# Nanobody variants against a mixed polar and hydrophobic site on ThiS

This site posed two chemical demands at once. It had exposed hydrophobic side chains to cover, and beside them a loop whose polar backbone would need hydrogen-bond partners if shut away from water. The target was the thiamine biosynthesis protein ThiS from Burkholderiales, and the binder was a 121-residue nanobody. All structures and binding outcomes here were computed, and none was measured.

Target sequence: MTEALHIQLDGQPHNVPAHSTLATLIAALGHAPEAVGTAVNGAFVARAARGDHLLHDGDAVLLFQPIVGG

Starting nanobody: EVQLVESGGGLVQPGRSLTLSCAASGFSSPIQIMTWYRQAPGKQRELVAFIGIGSTHYADSVKGRFTISRDNAKNSIYLQMNSLRPEDTALYYCAAAGEDYDSDDTYENYWGQGTQVTVSS

Modelled complex:
Amino acid sequence: MTEALHIQLDGQPHNVPAHSTLATLIAALGHAPEAVGTAVNGAFVARAARGDHLLHDGDAVLLFQPIVGG
Amino acid sequence: EVQLVESGGGLVQPGRSLTLSCAASGFSSPIQIMTWYRQAPGKQRELVAFIGIGSTHYADSVKGRFTISRDNAKNSIYLQMNSLRPEDTALYYCAAAGEDYDSDDTYENYWGQGTQVTVSS
Repeated sequence: MTEALHIQLDGQPHNVPAHSTLATLIAALGHAPEAVGTAVNGAFVARAARGDHLLHDGDAVLLFQPIVGG
Repeated sequence: EVQLVESGGGLVQPGRSLTLSCAASGFSSPIQIMTWYRQAPGKQRELVAFIGIGSTHYADSVKGRFTISRDNAKNSIYLQMNSLRPEDTALYYCAAAGEDYDSDDTYENYWGQGTQVTVSS
């Protein structure tokens, strides 16, 4: 039974539960979905796609400042 | 329209250096993330490095040898590849995510066509 995934978050080791999605990671970090932009392994993941984006062991997750029109 | 154009590939001997460039056009705002991938024949595409606004990431296989950088004035990223090895031989792709114009939901991933790097004696 896999209990945790070992990922990188902004270049630092970070563990998340098995079956975590990008959306659950962002929520667990305390960010509103619109407050951050996200990429996994160098590819941007749209806000609406985060809930379907399963994380895997070894993934490199980057949070960045969203482009805000306001 | 968004375009990404890679350059700088070539044939080099092991231990030498190359600098790849990726020039981006058509983006309406600063590009938030730019990425180098590579794919060797018969293998899956793998991440080499990416650069965001305040952070960088490197694959373990290239850490300490490759450096990603960006030049916002030229809308370009660079991959400095030092101490090249035969296993670095691959087609190197540039990718970027950004906003095309002032629209609310415009982040898209864009890909270049690739530049070949061959490391051989």

Numbering ran sequentially along each chain, without an antibody scheme. Each trial changed the baseline, meaning the best nanobody up to that point.

## CDR3 and CDR1 near the target's Phe44 and Ile67

Trial 1 made Y107A in CDR3, where the tyrosine had rested against the target's Phe44, Phe64 and Ile67. Note on Y107A: predicted binding stayed about the same. The alanine kept only the Phe44 contact, and the nanobody shifted on the target, which may have offset the missing ring. The change was not kept.

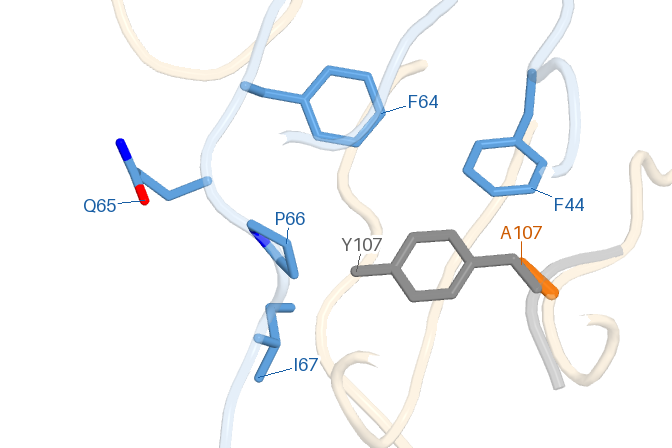
Y107A, with the old side chain in gray, the new one in orange, and target residues Phe44 and Phe64 to Ile67 in blue. These views use one predicted model apiece and draw its polar contacts as dashes; the text follows the consensus of the predictions, so the two can differ.

Trial 2 made P30H in CDR1, replacing a proline that only grazed the target's Ile67. The model suggested that P30H left affinity higher than before, and this became the baseline. The histidine had no consistent partner on the target, so the contacts did not explain the gain.

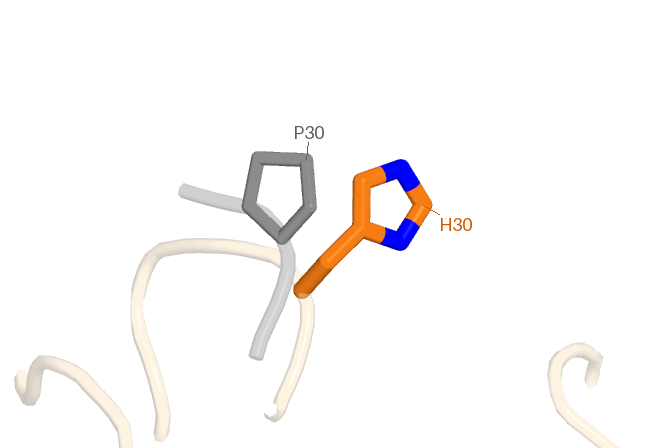
P30H, with no target residue near enough to be drawn.

Trial 3 evaluated A97V, at a CDR3 alanine that just reached the target's Phe44. This binder was predicted to bind more strongly than the baseline, and replaced it. Valine now sat against Phe44, its two extra methyl groups probably filling a small gap. Elsewhere, binder Tyr107 gained a hydrogen bond to the backbone of target Gln65, while binder Ile33 and Thr35 lost their hold on target Gly42.

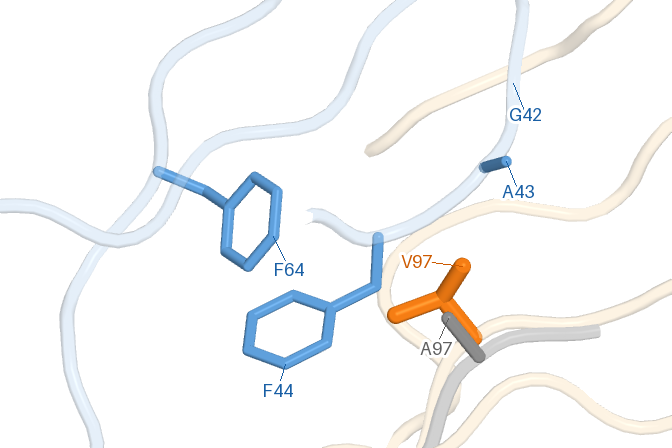
A97V beside target residues Gly42, Ala43, Phe44 and Phe64.

## Around the target's Asn41 to Phe44 loop

Trial 4 combined I33A in CDR1 with F50S in CDR2. The isoleucine had covered the target's Leu62 and Phe64, and the phenylalanine its Asn41, Gly42 and Ala60. The variant's predicted engagement with the target faded sharply, and it was dropped. No reliable bound arrangement emerged. Removing two large hydrophobic side chains probably cost too much buried surface, though their shares could not be separated.

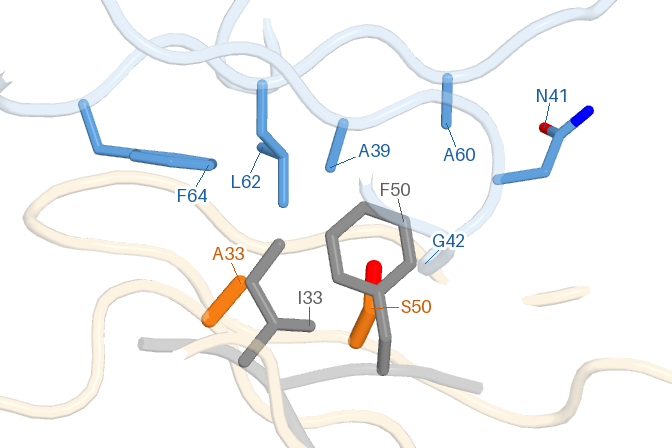
I33A and F50S with target residues including Asn41, Gly42, Ala60, Leu62 and Phe64.

Trial 5 made N109V in CDR3. The asparagine had lain against the target's Ala43 and Phe44 and hydrogen-bonded to the Phe44 backbone. Note on N109V: predicted binding fell steeply, and the baseline stood. The variant could not be placed with confidence. Valine's branched side chain cannot make that hydrogen bond and may have fitted poorly against the loop.

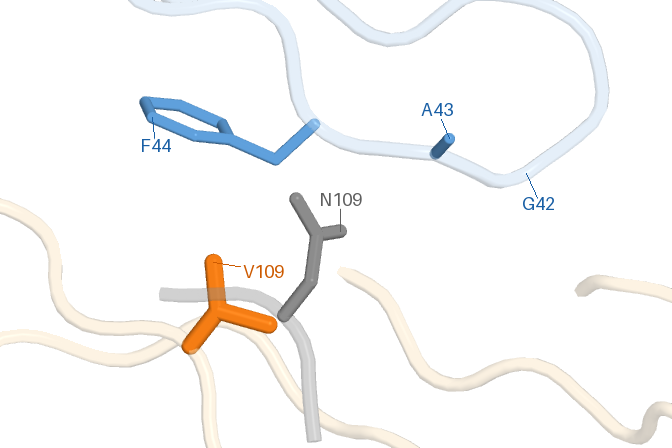
N109V next to target residues Gly42, Ala43 and Phe44.

Trial 6 made Y107V. By then the tyrosine spanned the target's Phe44, Phe64, Pro66 and Ile67 and bonded to its Gln65 backbone. The model suggested that Y107V lowered affinity, so tyrosine stayed. Valine reached only Phe44. Alanine had done the same without penalty in trial 1, but on an earlier baseline and with a shifted pose. The ring may have become more valuable once it also reached Gln65 and Pro66.

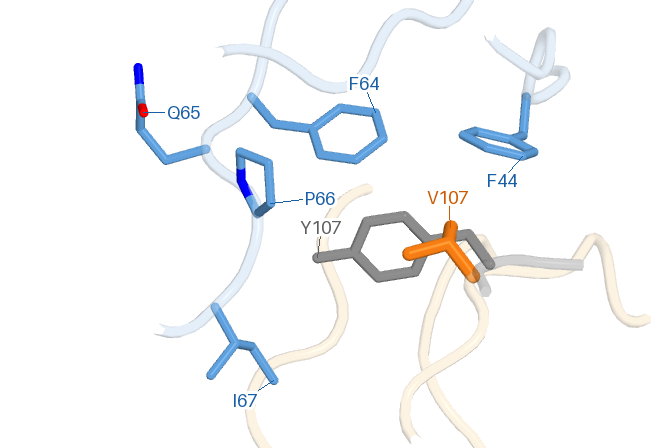
Y107V facing target residues Phe44 and Phe64 to Ile67.

Trial 7 evaluated T35G, at a CDR1 threonine then in only light contact with the target's Asn41 and Gly42. This binder was predicted to bind more weakly than the baseline and was set aside. Glycine made no lasting contact. So little contact was lost that added backbone flexibility may also have contributed.

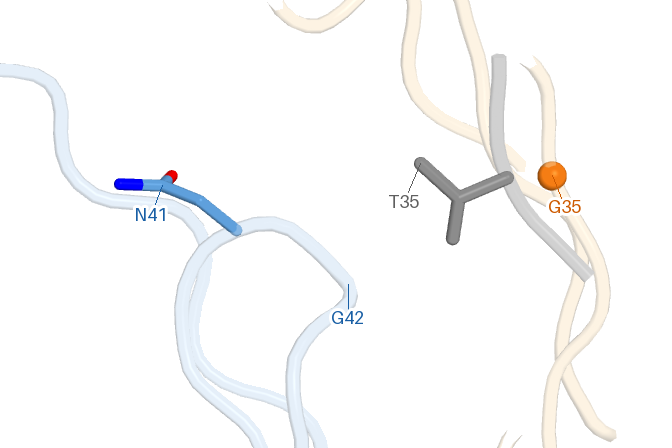
T35G near target residues Asn41 and Gly42.

Trial 8 made V97W, at the valine that leaned on the target's Phe44. The variant's modelled engagement weakened greatly, and valine was retained. No trustworthy complex was obtained. Taken together, alanine, valine and tryptophan suggested a space that took a small branched side chain but had no room for an indole.

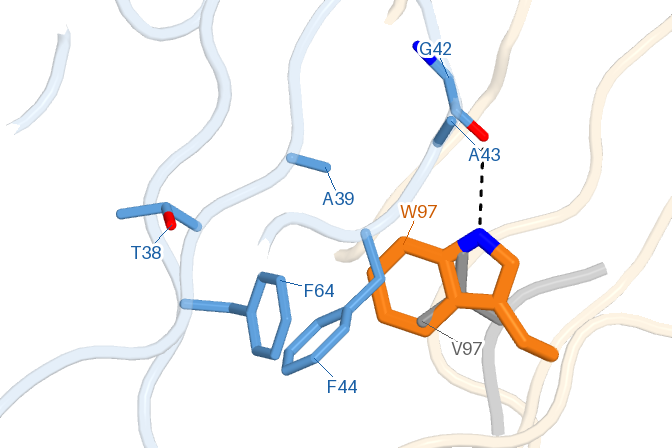
V97W among target residues Thr38, Ala39, Gly42, Ala43, Phe44 and Phe64.

## CDR2 at the target's Leu62, and the CDR3 flank

Trial 9 paired F50V with D105G. The phenylalanine had covered the target's Asn41, Gly42 and Ala60, while the CDR3 aspartate brushed its Ile67 and Gly69. Note on this pair: predicted binding went down, and neither change was kept. The valine met target Leu62 instead, and the glycine only skimmed Ile67. Binder Thr35, Ser55 and His57 picked up contacts with target Gly42, Asp10 and Gln8, respectively. These may have been poor substitutes for the broad ring, although D105G could have shared in the loss.

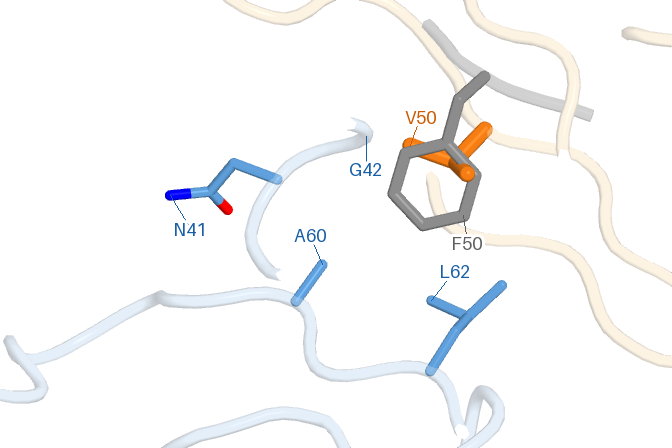
F50V with target residues Asn41, Gly42, Ala60 and Leu62.

Trial 10 combined D105Q with N109E. The aspartate had been at the fringe of the target's Ile67 and Gly69, and the asparagine had held its Ala43 and Phe44, with a hydrogen bond to the latter's backbone. The model suggested far lower affinity, and both changes were discarded. It gave no dependable pose. Glutamate's length and charge plausibly disturbed the fit against the loop, but the trial did not isolate that change.

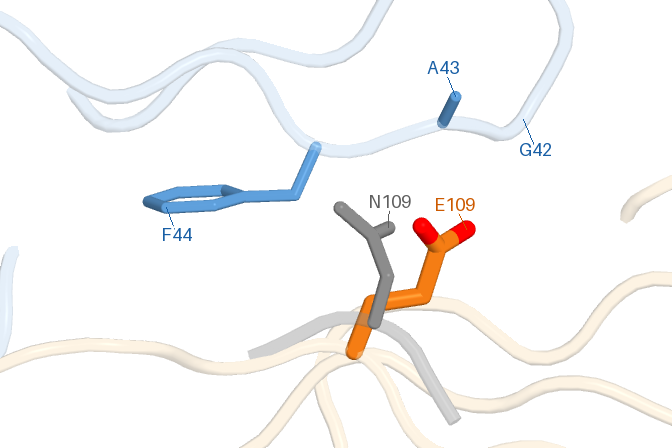
N109E beside target residues Gly42, Ala43 and Phe44.

Trial 11 evaluated G52S with D105E. The CDR2 glycine had marginal contact with the target's Leu62, as did the aspartate with its Ile67 and Gly69. This binder was predicted to bind about as strongly as the baseline, which stayed in place. Serine still only brushed Leu62, and glutamate Ile67, though binder Phe50 gained contact with Leu62. Both new side chains apparently remained too peripheral to matter much.

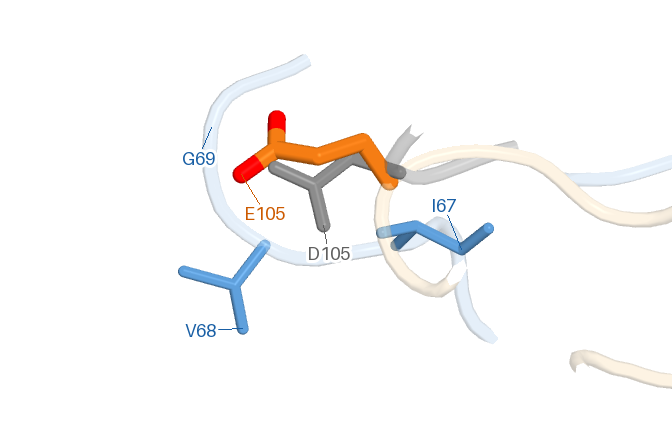
D105E near target residues Ile67, Val68 and Gly69.

Trial 12 made S55T in CDR2 and T106G in CDR3, at residues that had grazed the target's Leu62 and Ile67, respectively. The variant's predicted engagement intensified, and both changes entered the baseline. Binder Thr55 now pressed on Leu62, as did binder Phe50, while the new glycine stayed at the edge of Ile67. Binder Thr35 regained its hydrogen bond to the target's Gly42 backbone, and the backbone of binder Asp104 bonded to target Arg47. The added methyl at position 55 may have improved packing, or glycine may have let CDR3 settle differently.

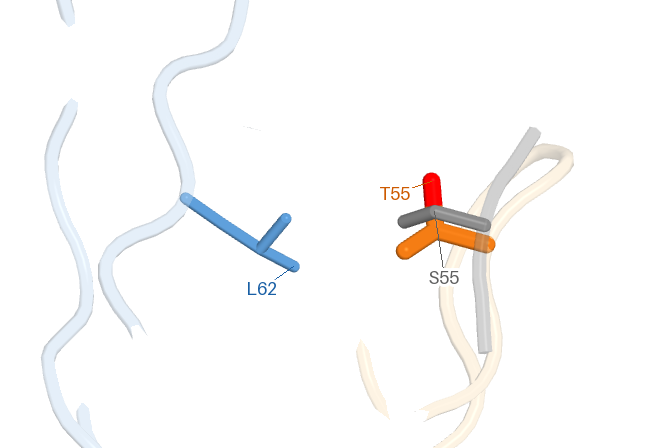
S55T alongside target residue Leu62.

Trial 13 made F50T alone, when the ring lay across the target's Asn41, Gly42, Ala60 and Leu62. Note on F50T: predicted binding went down, so phenylalanine stayed. Threonine scarcely reached Gly42. Binder Thr35 also lost its bond to that residue, and binder Thr55 lost its contact with Leu62. The ring therefore seemed both to cover the target and to support neighboring contacts, consistent with the losses in the pairs containing serine or valine here.

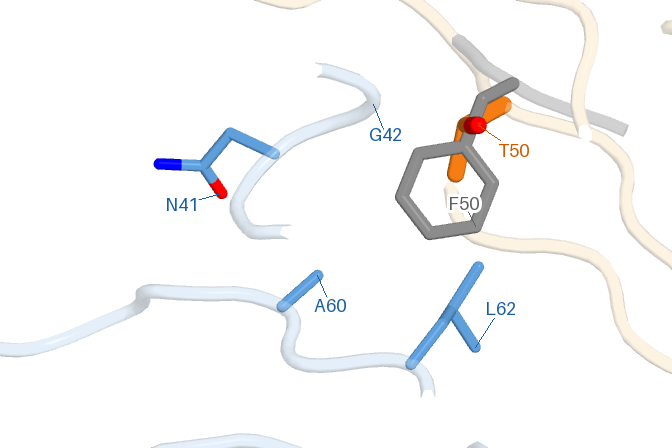
F50T opposite target residues Asn41, Gly42, Ala60 and Leu62.

## CDR1 and CDR3 near the target's two phenylalanines

Trial 14 made H30P, restoring proline where histidine had no stable target contact. The model suggested that H30P left affinity about where it was, and the baseline kept histidine. Proline made no stable contact either. The advantage of histidine in trial 2 was not apparent in this background, for reasons the contacts did not reveal.

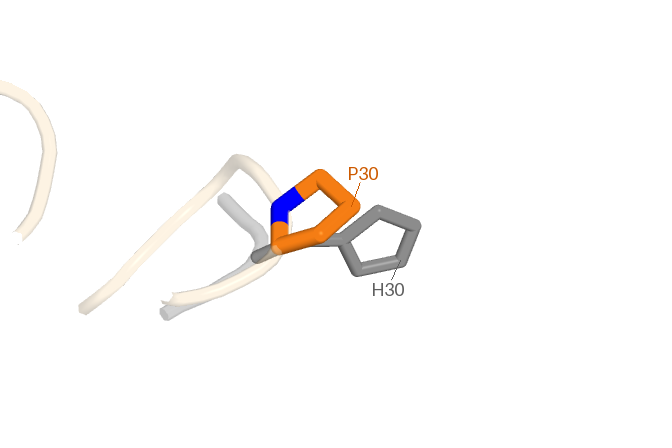
H30P, with no target residue within drawing distance.

Trial 15 evaluated H30P together with Q32V. The histidine had no regular partner, while the glutamine rested on the target's Phe64. This binder was predicted to bind more strongly than the baseline, and both changes were carried forward. Proline remained without a partner, valine kept the Phe64 contact, and binder Ile53 gained contacts with target Leu62 and Phe64. Since H30P alone had been neutral on the same baseline, Q32V probably drove the gain. A compact nonpolar side chain may have suited the aromatic ring better than a flexible amide.

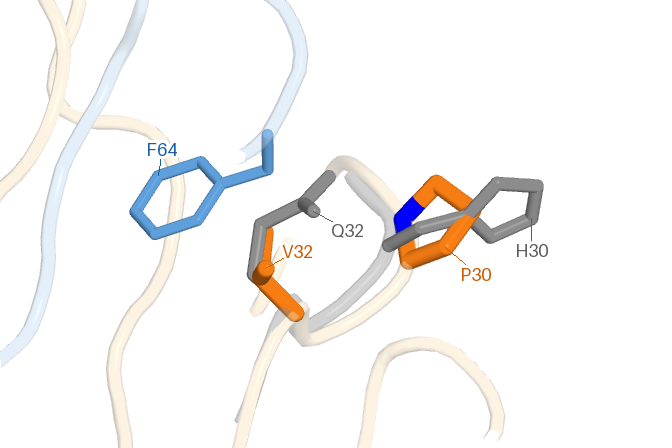
Q32V and H30P, shown with target residue Phe64.

Trial 16 made N109D, at the asparagine that contacted the target's Ala43 and Phe44 and bonded to the Phe44 backbone. The variant's predicted engagement faded, and asparagine was retained. Aspartate preserved those contacts, but binder Thr35 lost its bond to the target's Gly42 backbone. With shape nearly unchanged, the cost of partly burying a charge was a plausible cause.

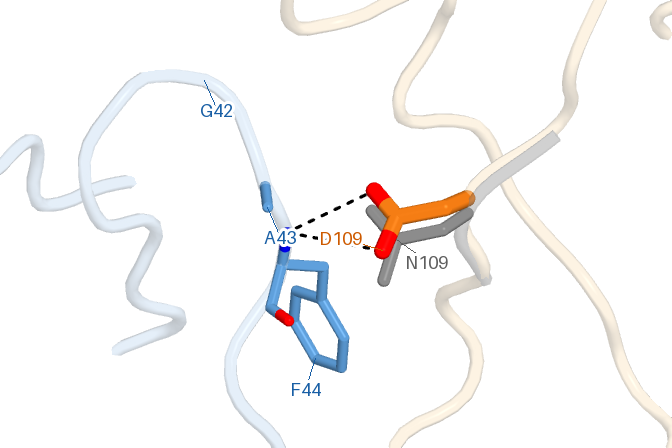
N109D against target residues Gly42, Ala43 and Phe44.

## The whole interface

The best design was that of trial 15, which differed from the start by Q32V, S55T, A97V and T106G. It was predicted to bind far better than the starting nanobody, with moderate confidence in the modelled interface.

Final nanobody: EVQLVESGGGLVQPGRSLTLSCAASGFSSPIVIMTWYRQAPGKQRELVAFIGIGTTHYADSVKGRFTISRDNAKNSIYLQMNSLRPEDTALYYCAAVGEDYDSDDGYENYWGQGTQVTVSS

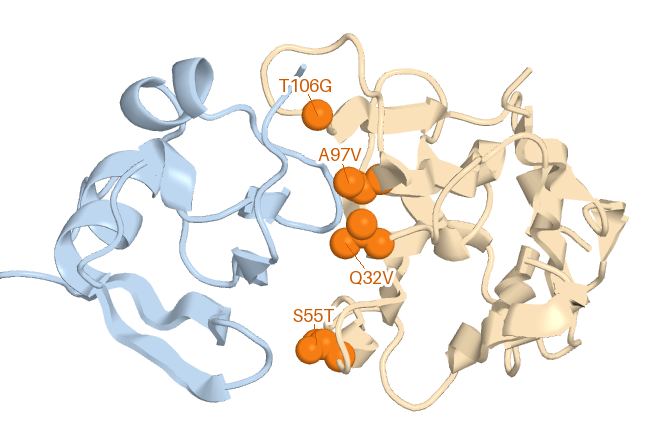
The final complex, with the target in pale blue, the binder in pale orange, and side chains that differ from the start as orange spheres.

The predictions favored closely fitted hydrophobic cover. On the binder, this meant an aromatic ring at position 50 across the target's Asn41, Gly42, Ala60 and Leu62, and valines at 97 and 32 against the target's Phe44 and Phe64. Binder Ile33, Ile53 and Thr55 gathered around target Leu62, while binder Tyr107 bridged target Phe44 and the stretch from Phe64 to Ile67.

Along the backbone of the target's Asn41 to Phe44 loop, they favored neutral hydrogen-bonding side chains, namely binder Asn109 and Thr35. Binder Tyr37 also bonded to this loop, and binder Asp105 formed a salt bridge with target Arg47 in the final model, but neither was tested on its own.

The changes to avoid, by these predictions, were a small side chain at binder position 50, glycine at 35, a bulky ring at 97, valine at 107, and valine or a negative charge at 109.